Target, a DUF5063 domain-containing protein from Planococcus: MQSQEVEAFRVLATAYCDFIDSSRSFDEEESFKKLLRIISQLYTNALDLPEVEVEEEHLPDVDFPLPEVDIKHHNVYTEIFDPYHAETPVNGCLDDDIMGIYSDLKKGLLLYEQGHGIEAVWEWKFGLEEHWGEHATSAIRALHSIKFI

Starting design, a minibinder of 92 residues: MPGLKVRVVVVPGGLYVILNGLNVRDEDDIREVAELVIEAAKEELGDEFDEDFEDDLRDFLYDYLEDDLRRRAGRDGYRRPIVVVFNPLLKR

Modelled complex:
Amino acid sequence: MQSQEVEAFRVLATAYCDFIDSSRSFDEEESFKKLLRIISQLYTNALDLPEVEVEEEHLPDVDFPLPEVDIKHHNVYTEIFDPYHAETPVNGCLDDDIMGIYSDLKKGLLLYEQGHGIEAVWEWKFGLEEHWGEHATSAIRALHSIKFI
Amino acid sequence: MPGLKVRVVVVPGGLYVILNGLNVRDEDDIREVAELVIEAAKEELGDEFDEDFEDDLRDFLYDYLEDDLRRRAGRDGYRRPIVVVFNPLLKR
């Protein structure tokens, strides 16, 4: 996979996963601001990922542990599930958003590392549209809303 | 289960099941969600959806949703897009 857009995204995905892997707690202002910056960069760069088609008979399987994410304050927030329908608000959780993003990005990173670059891009683009992207936008909104003091 | 959105995407070797708005509280919810996924898969696969595929998918969904119920005990109603991968070739 030779696209500048894919390489830029891969570098950001690596930085995100490394940041989450090295973090024990996210209750510091600097940690939340860094998280907000990285997730925003991931979302923006994912919009430029190419649409690819997987032609292999089976998607390769990868397995990896999920990190424990400890957020004691500001973990739970309120959102409207579908902003284009009048619905009762629901609860979201930053720890679930962080892990939902991590799992999709890490899966793609491992696939890429195994030489399955087309499958990695497919997973990242699919997840942008159907999974981690929704987690990302919800997390950005919640992180933006945190008041320190 | 009000507000749950179910999509099924056919991929090489299986299905990606997208569950958005999942909130399983008991075994009645598990049955409801499993049947919604089965109906979505039947519509998506058409003639390729046979009784053996349905049985395998239902067993997989029950296992997954029982684990989800156990892991999320004590959490309130929650919006979570979840992608569950069902690969029937790995079941053998």

The site combined an aromatic surface, formed by target W122, F126 and H131, with many acidic side chains. The binder laid its strands across the aromatics, while its K5 and R7 formed salt bridges with target D82 and E130. One binder loop reached target E56 and E57, and the stretch from binder R72 to R80 met the target between V90 and D96.

Nothing was measured in a lab; every structure and every effect described here was a computed prediction. Each mutant was made from, and compared with, the best design so far, called the reference.

## Mutant 1: L89->K

L89->K scored above the starting design and became the reference. In a binder loop, the leucine had rested against target H58, whereas the lysine found no steady partner. The binder shifted, pairing its K5 with target E87 and bringing P12 against target H58 and the backbone of L59. In exchange, it gave up the salt bridge from R72 to target D96 and some contacts of P81. The benefit may have come from this repositioning.

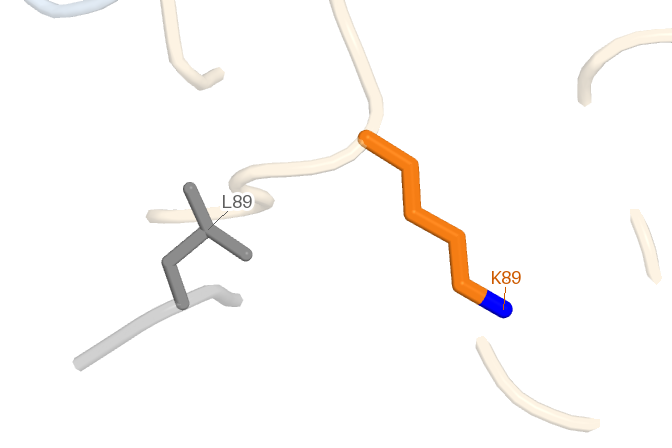
L89->K, with the old binder laid onto the new pose, the old side chain in gray and the new in orange; target residues, blue in other close-ups, are too distant to appear. Dashes in these pictures mark polar contacts in a single prediction; some don't hold up in repeat predictions, and the text doesn't count them.

## Mutant 2: Y16->H

Y16->H was predicted to weaken binding greatly. On the binder's second strand, the tyrosine had lain against target W122, E123 and F126 and hydrogen-bonded to K107 and E123. With histidine, the binder could not be placed confidently. The smaller ring probably could neither cover the aromatic surface as well nor reach the same polar partners, and tyrosine stayed.

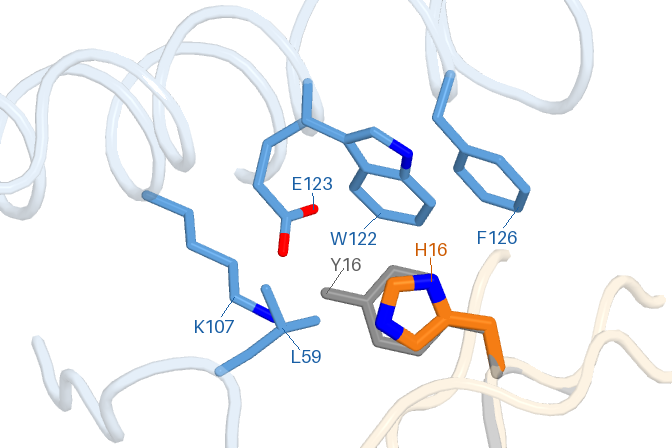
Y16->H laid onto the reference pose, with target L59, K107, W122, E123 and F126.

## Mutant 3: F86->W

With F86->W, computed binding went down sharply, and the mutation was dropped. The phenylalanine, on the binder's third strand, had made no steady contact with the target, yet the mutant had no reliable pose. Lost contacts could not explain this, although the larger indole may have been hard to accommodate.

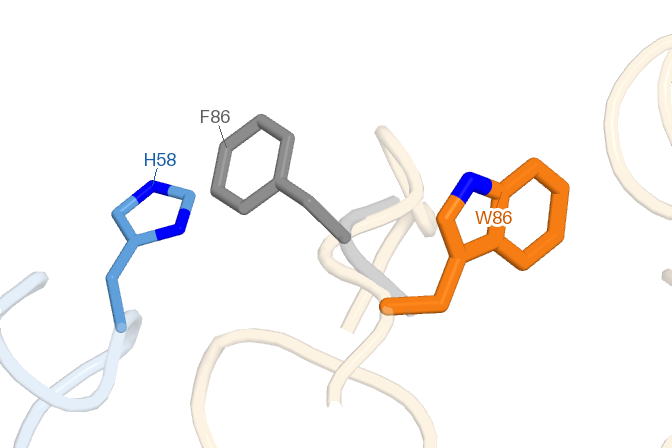
F86->W laid onto the reference pose, with target H58.

## Mutant 4: R72->Y

R72->Y was predicted to boost binding and joined K89 in the reference. The arginine, in the binder's second helix, had formed a salt bridge with target D95. The tyrosine made no lasting contact, but nearby binder R75 now settled against target C93. The gain may therefore have been indirect, and it showed that a salt bridge could be expendable even on an acidic surface.

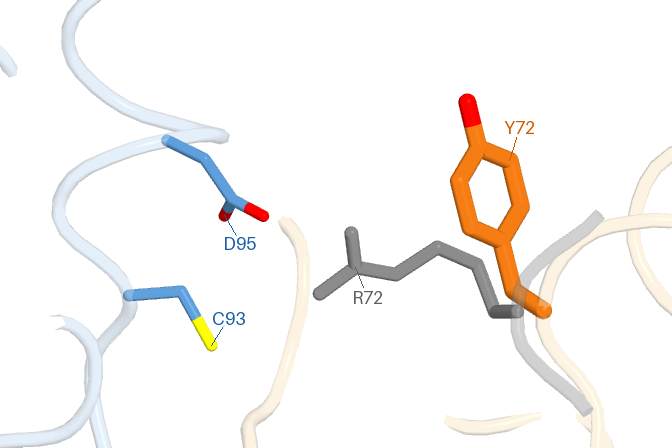
R72->Y, with target C93 and D95.

## Mutant 5: G77->R

G77->R brought a large predicted loss and was not kept. This binder loop glycine had only grazed target N91 and C93. The arginine made a backbone-to-backbone hydrogen bond with N91, but the binder moved. Despite some new contacts along its strands, it lost those from K5 to target E87, P12 to target L59 and R75 to target C93. In this reference, the loop may have needed glycine's small size or flexibility.

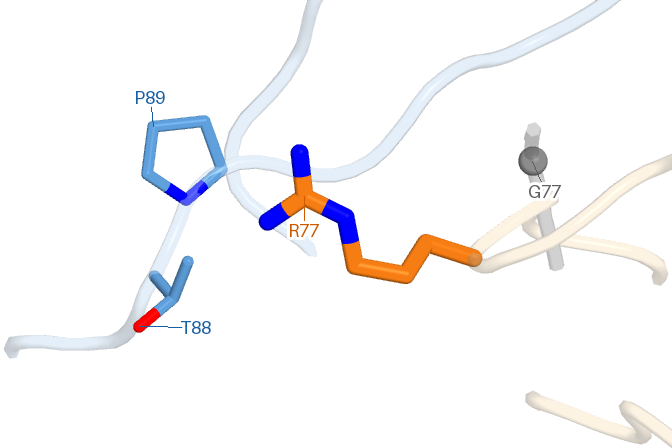
G77->R, with the old binder laid onto the new pose and target T88 and P89 shown.

## Mutant 6: R80->K

R80->K scored far below the reference. From the binder's third strand, the arginine had formed salt bridges with target E79 and D97, leaned on F81 and H135, and hydrogen-bonded with D96, H131, H135 and S138. The lysine merely brushed target F81, and the pose changed. Positive charge alone was apparently insufficient: arginine's flat guanidinium group can donate hydrogen bonds over a wider span than lysine's amine. Arginine was retained.

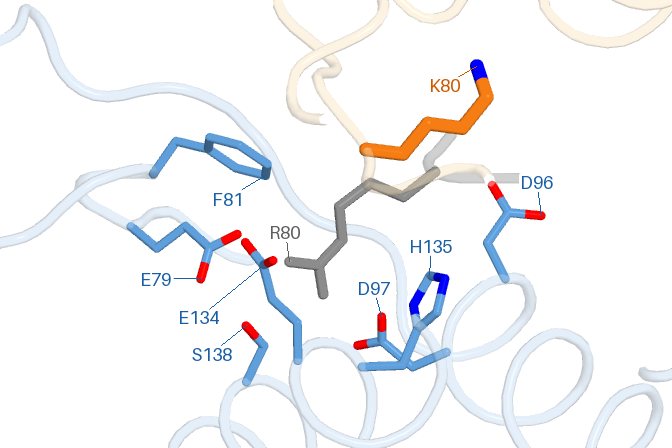
R80->K, with target E79, F81, D96, D97, E134, H135 and S138.

## Mutant 7: G77->Q

G77->Q was predicted to diminish binding severely, so glycine remained. Like glycine, the glutamine only skimmed target N91 and C93. Binder I18 and P81 gained contacts, but K5, P12 and R75 lost the same ones as with G77->R. Since a neutral side chain also fared badly, arginine's charge was unlikely to have been the whole problem.

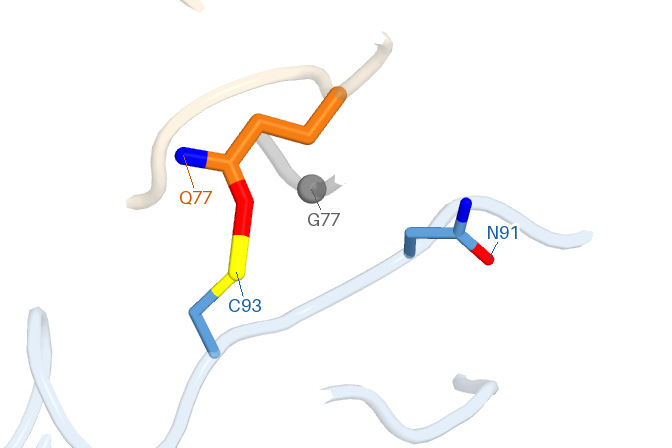
G77->Q, with target N91 and C93.

## Mutant 8: F86->T

F86->T left computed binding about the same and was not carried forward. In the current reference, the phenylalanine lay against target D61, which the threonine hardly reached. Taken with the tryptophan mutant, this suggested that the position did not need an aromatic ring but had little tolerance for extra bulk.

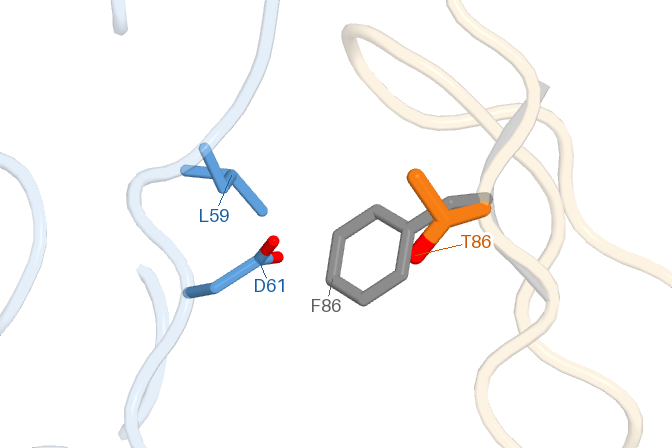
F86->T, with target L59 and D61.

## Mutant 9: D76->Y

Computed binding went down steeply with D76->Y, and the reference stood. The aspartate, in a binder loop, had lightly touched target V76 and N91. The tyrosine held no steady contact, and neighboring binder R75 came away from target C93. These small changes did not fully explain so large a loss; aspartate, which is common in turns, may have helped shape the loop.

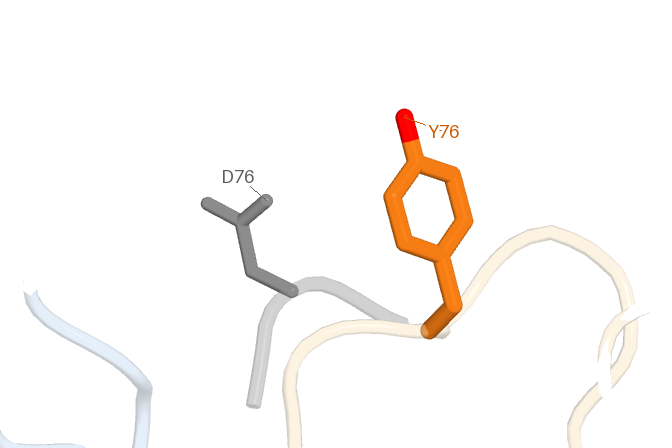
D76->Y, with the old binder laid onto the new pose and no target residue near enough to draw.

## Mutant 10: R80->Y

R80->Y produced a large predicted loss and was set aside. The arginine's salt bridges and hydrogen bonds gave way to glancing contacts with target F81, D96 and H135, and the binder shifted. Neither lysine's charge nor tyrosine's flat ring had substituted for arginine, suggesting that this pose relied on a side chain that was both charged and planar.

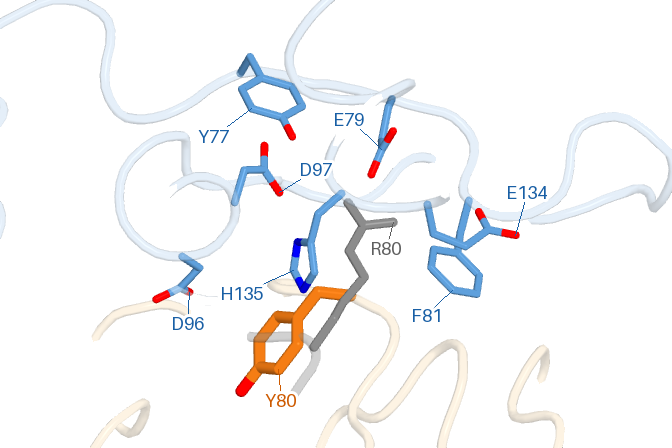
R80->Y, with target Y77, E79, F81, D96, D97, E134 and H135.

## Mutant 11: I82->A

I82->A was predicted to strengthen binding greatly, and it entered the reference alongside Y72 and K89. The isoleucine, on the binder's third strand, had pressed against target H131, which the alanine scarcely touched. The binder resettled, bringing I18 onto target F126 and letting Y72 both contact and hydrogen-bond to target D96. Its K5 lost target E87, and P12 lost its links to target H58 and L59. Removing bulk plausibly allowed the strands to sit more favorably on the target.

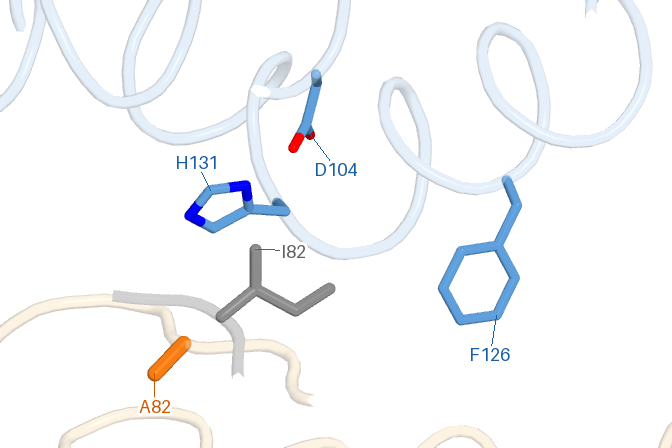
I82->A, with target D104, F126 and H131.

## Mutant 12: G77->Q

G77->Q, now made in the design carrying A82, scored about level with the reference and was not adopted. Here the binder's glycine already shared a backbone-to-backbone hydrogen bond with target N91, and glutamine preserved it. The same mutation had been very costly earlier, so tolerance for a side chain at this position seemed to depend on the pose.

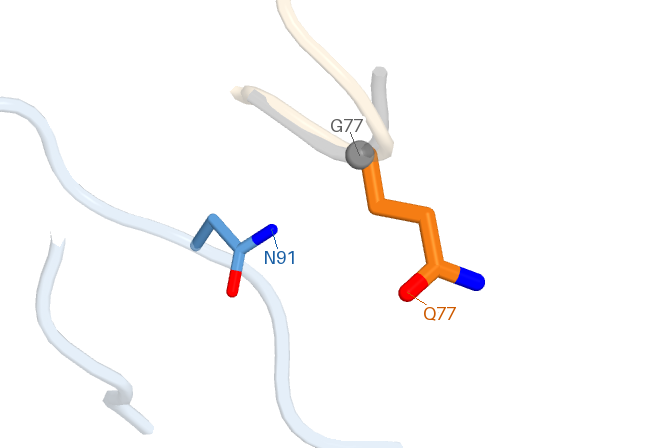
G77->Q, with target N91.

## Mutant 13: P12->V

P12->V sent computed binding far down. The proline had nestled against target E56 and E57 from its binder loop, and with valine no dependable pose emerged. The two residues are similar in size, but proline's ring restricts the backbone. That rigidity may have held the loop in shape, and proline was kept.

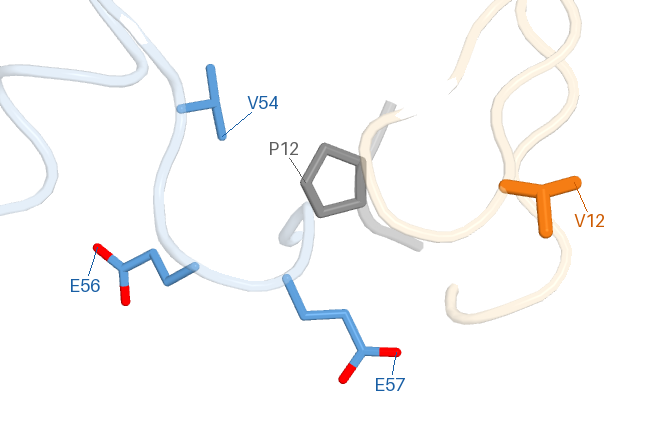
P12->V laid onto the reference pose, with target V54, E56 and E57.

## Mutant 14: V83->A

V83->A scored below the reference and was discarded. On the binder's third strand, the valine had touched target F126, E130 and H131, while the alanine reached only H131. Binder P81 also traded its packing against target H131 for backbone hydrogen bonds. Unlike the trimming at neighboring position 82, this one probably removed useful nonpolar surface.

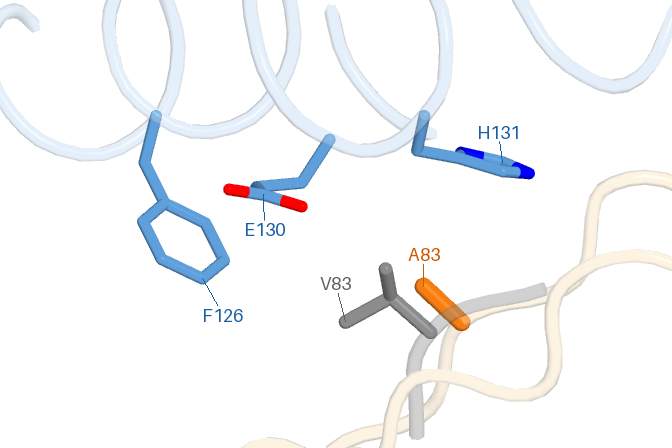
V83->A, with target F126, E130 and H131.

## Mutant 15: N20->R

N20->R made little difference to predicted binding, so asparagine stayed on the binder's second strand. The arginine kept the asparagine's contact with target F81 and added salt bridges to target D82 and E134. Their attraction may have been offset by the cost of stripping water from the charges and immobilizing a long side chain.

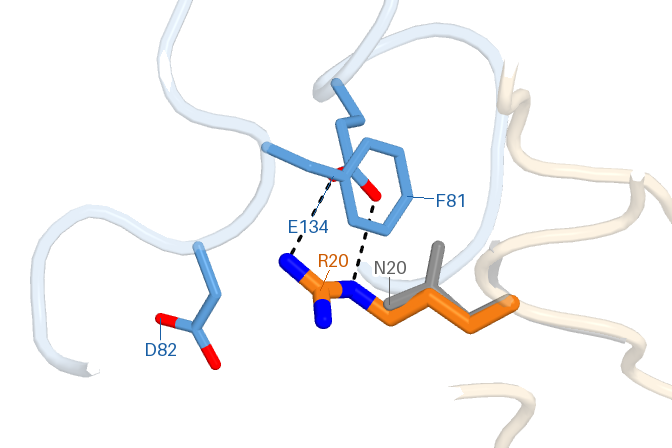
N20->R, with target F81, D82 and E134.

## Mutant 16: Y78->F

Y78->F gave no clear predicted gain or loss, and the reference was unchanged. In this binder loop, both rings lay against target G92, C93 and D96, but only tyrosine hydrogen-bonded to D96. Nearby, the binder gained some backbone hydrogen bonds and lost some packing. The hydroxyl therefore appeared dispensable.

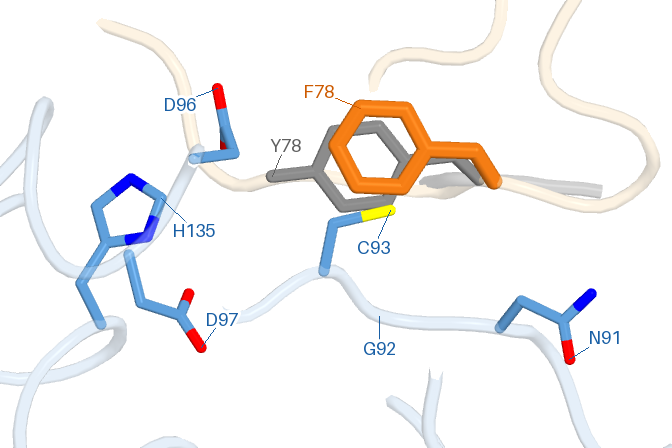
Y78->F, with target N91, G92, C93, D96, D97 and H135.

## The final design and what the target favored

The best design was mutant 11, which carried R72->Y + I82->A + L89->K. It scored far above the start, and its interface was predicted with confidence.

Final sequence: MPGLKVRVVVVPGGLYVILNGLNVRDEDDIREVAELVIEAAKEELGDEFDEDFEDDLRDFLYDYLEDDLRRYAGRDGYRRPAVVVFNPKLKR

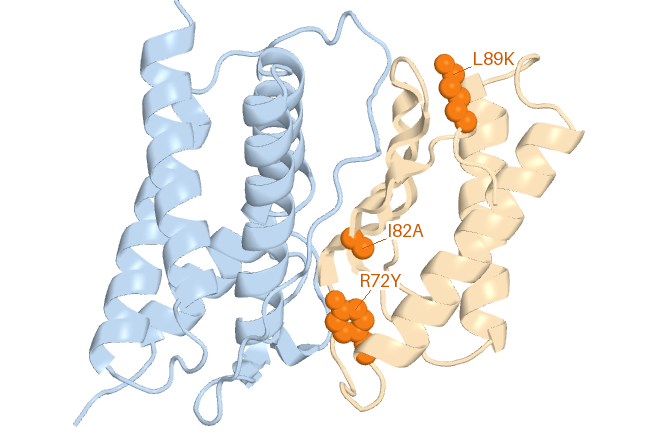
The whole final complex, with the target in pale blue, the binder in pale orange and the side chains that differ from the start as orange spheres.

The predictions favored a largely nonpolar strand face over target W122, F126 and H131, supplied by binder V9, V11, Y16, I18 and V83. Tyrosine, with its hydrogen bond to target E123, was strongly preferred to histidine at binder position 16. Valine outperformed alanine at 83, whereas position 82 did much better with alanine than with isoleucine.

Around that core, binder K5, R7, R75, R79 and K89 paired with target D82, E130, D95, E87 and E57, respectively, although extra salt bridges from binder position 20 brought no predicted benefit. Aromatic rings at binder positions 72 and 78 met target D96, and either tyrosine or phenylalanine served at 78.

The predictions also favored keeping the binder's P12 and D76 and avoiding tryptophan at 86. Glycine was the safest choice at 77, with glutamine tolerated only after I82->A. Arginine was strongly preferred at 80 in the earlier pose, but it was not among the final contacts and was not retested, so that preference may also have depended on how the binder sat.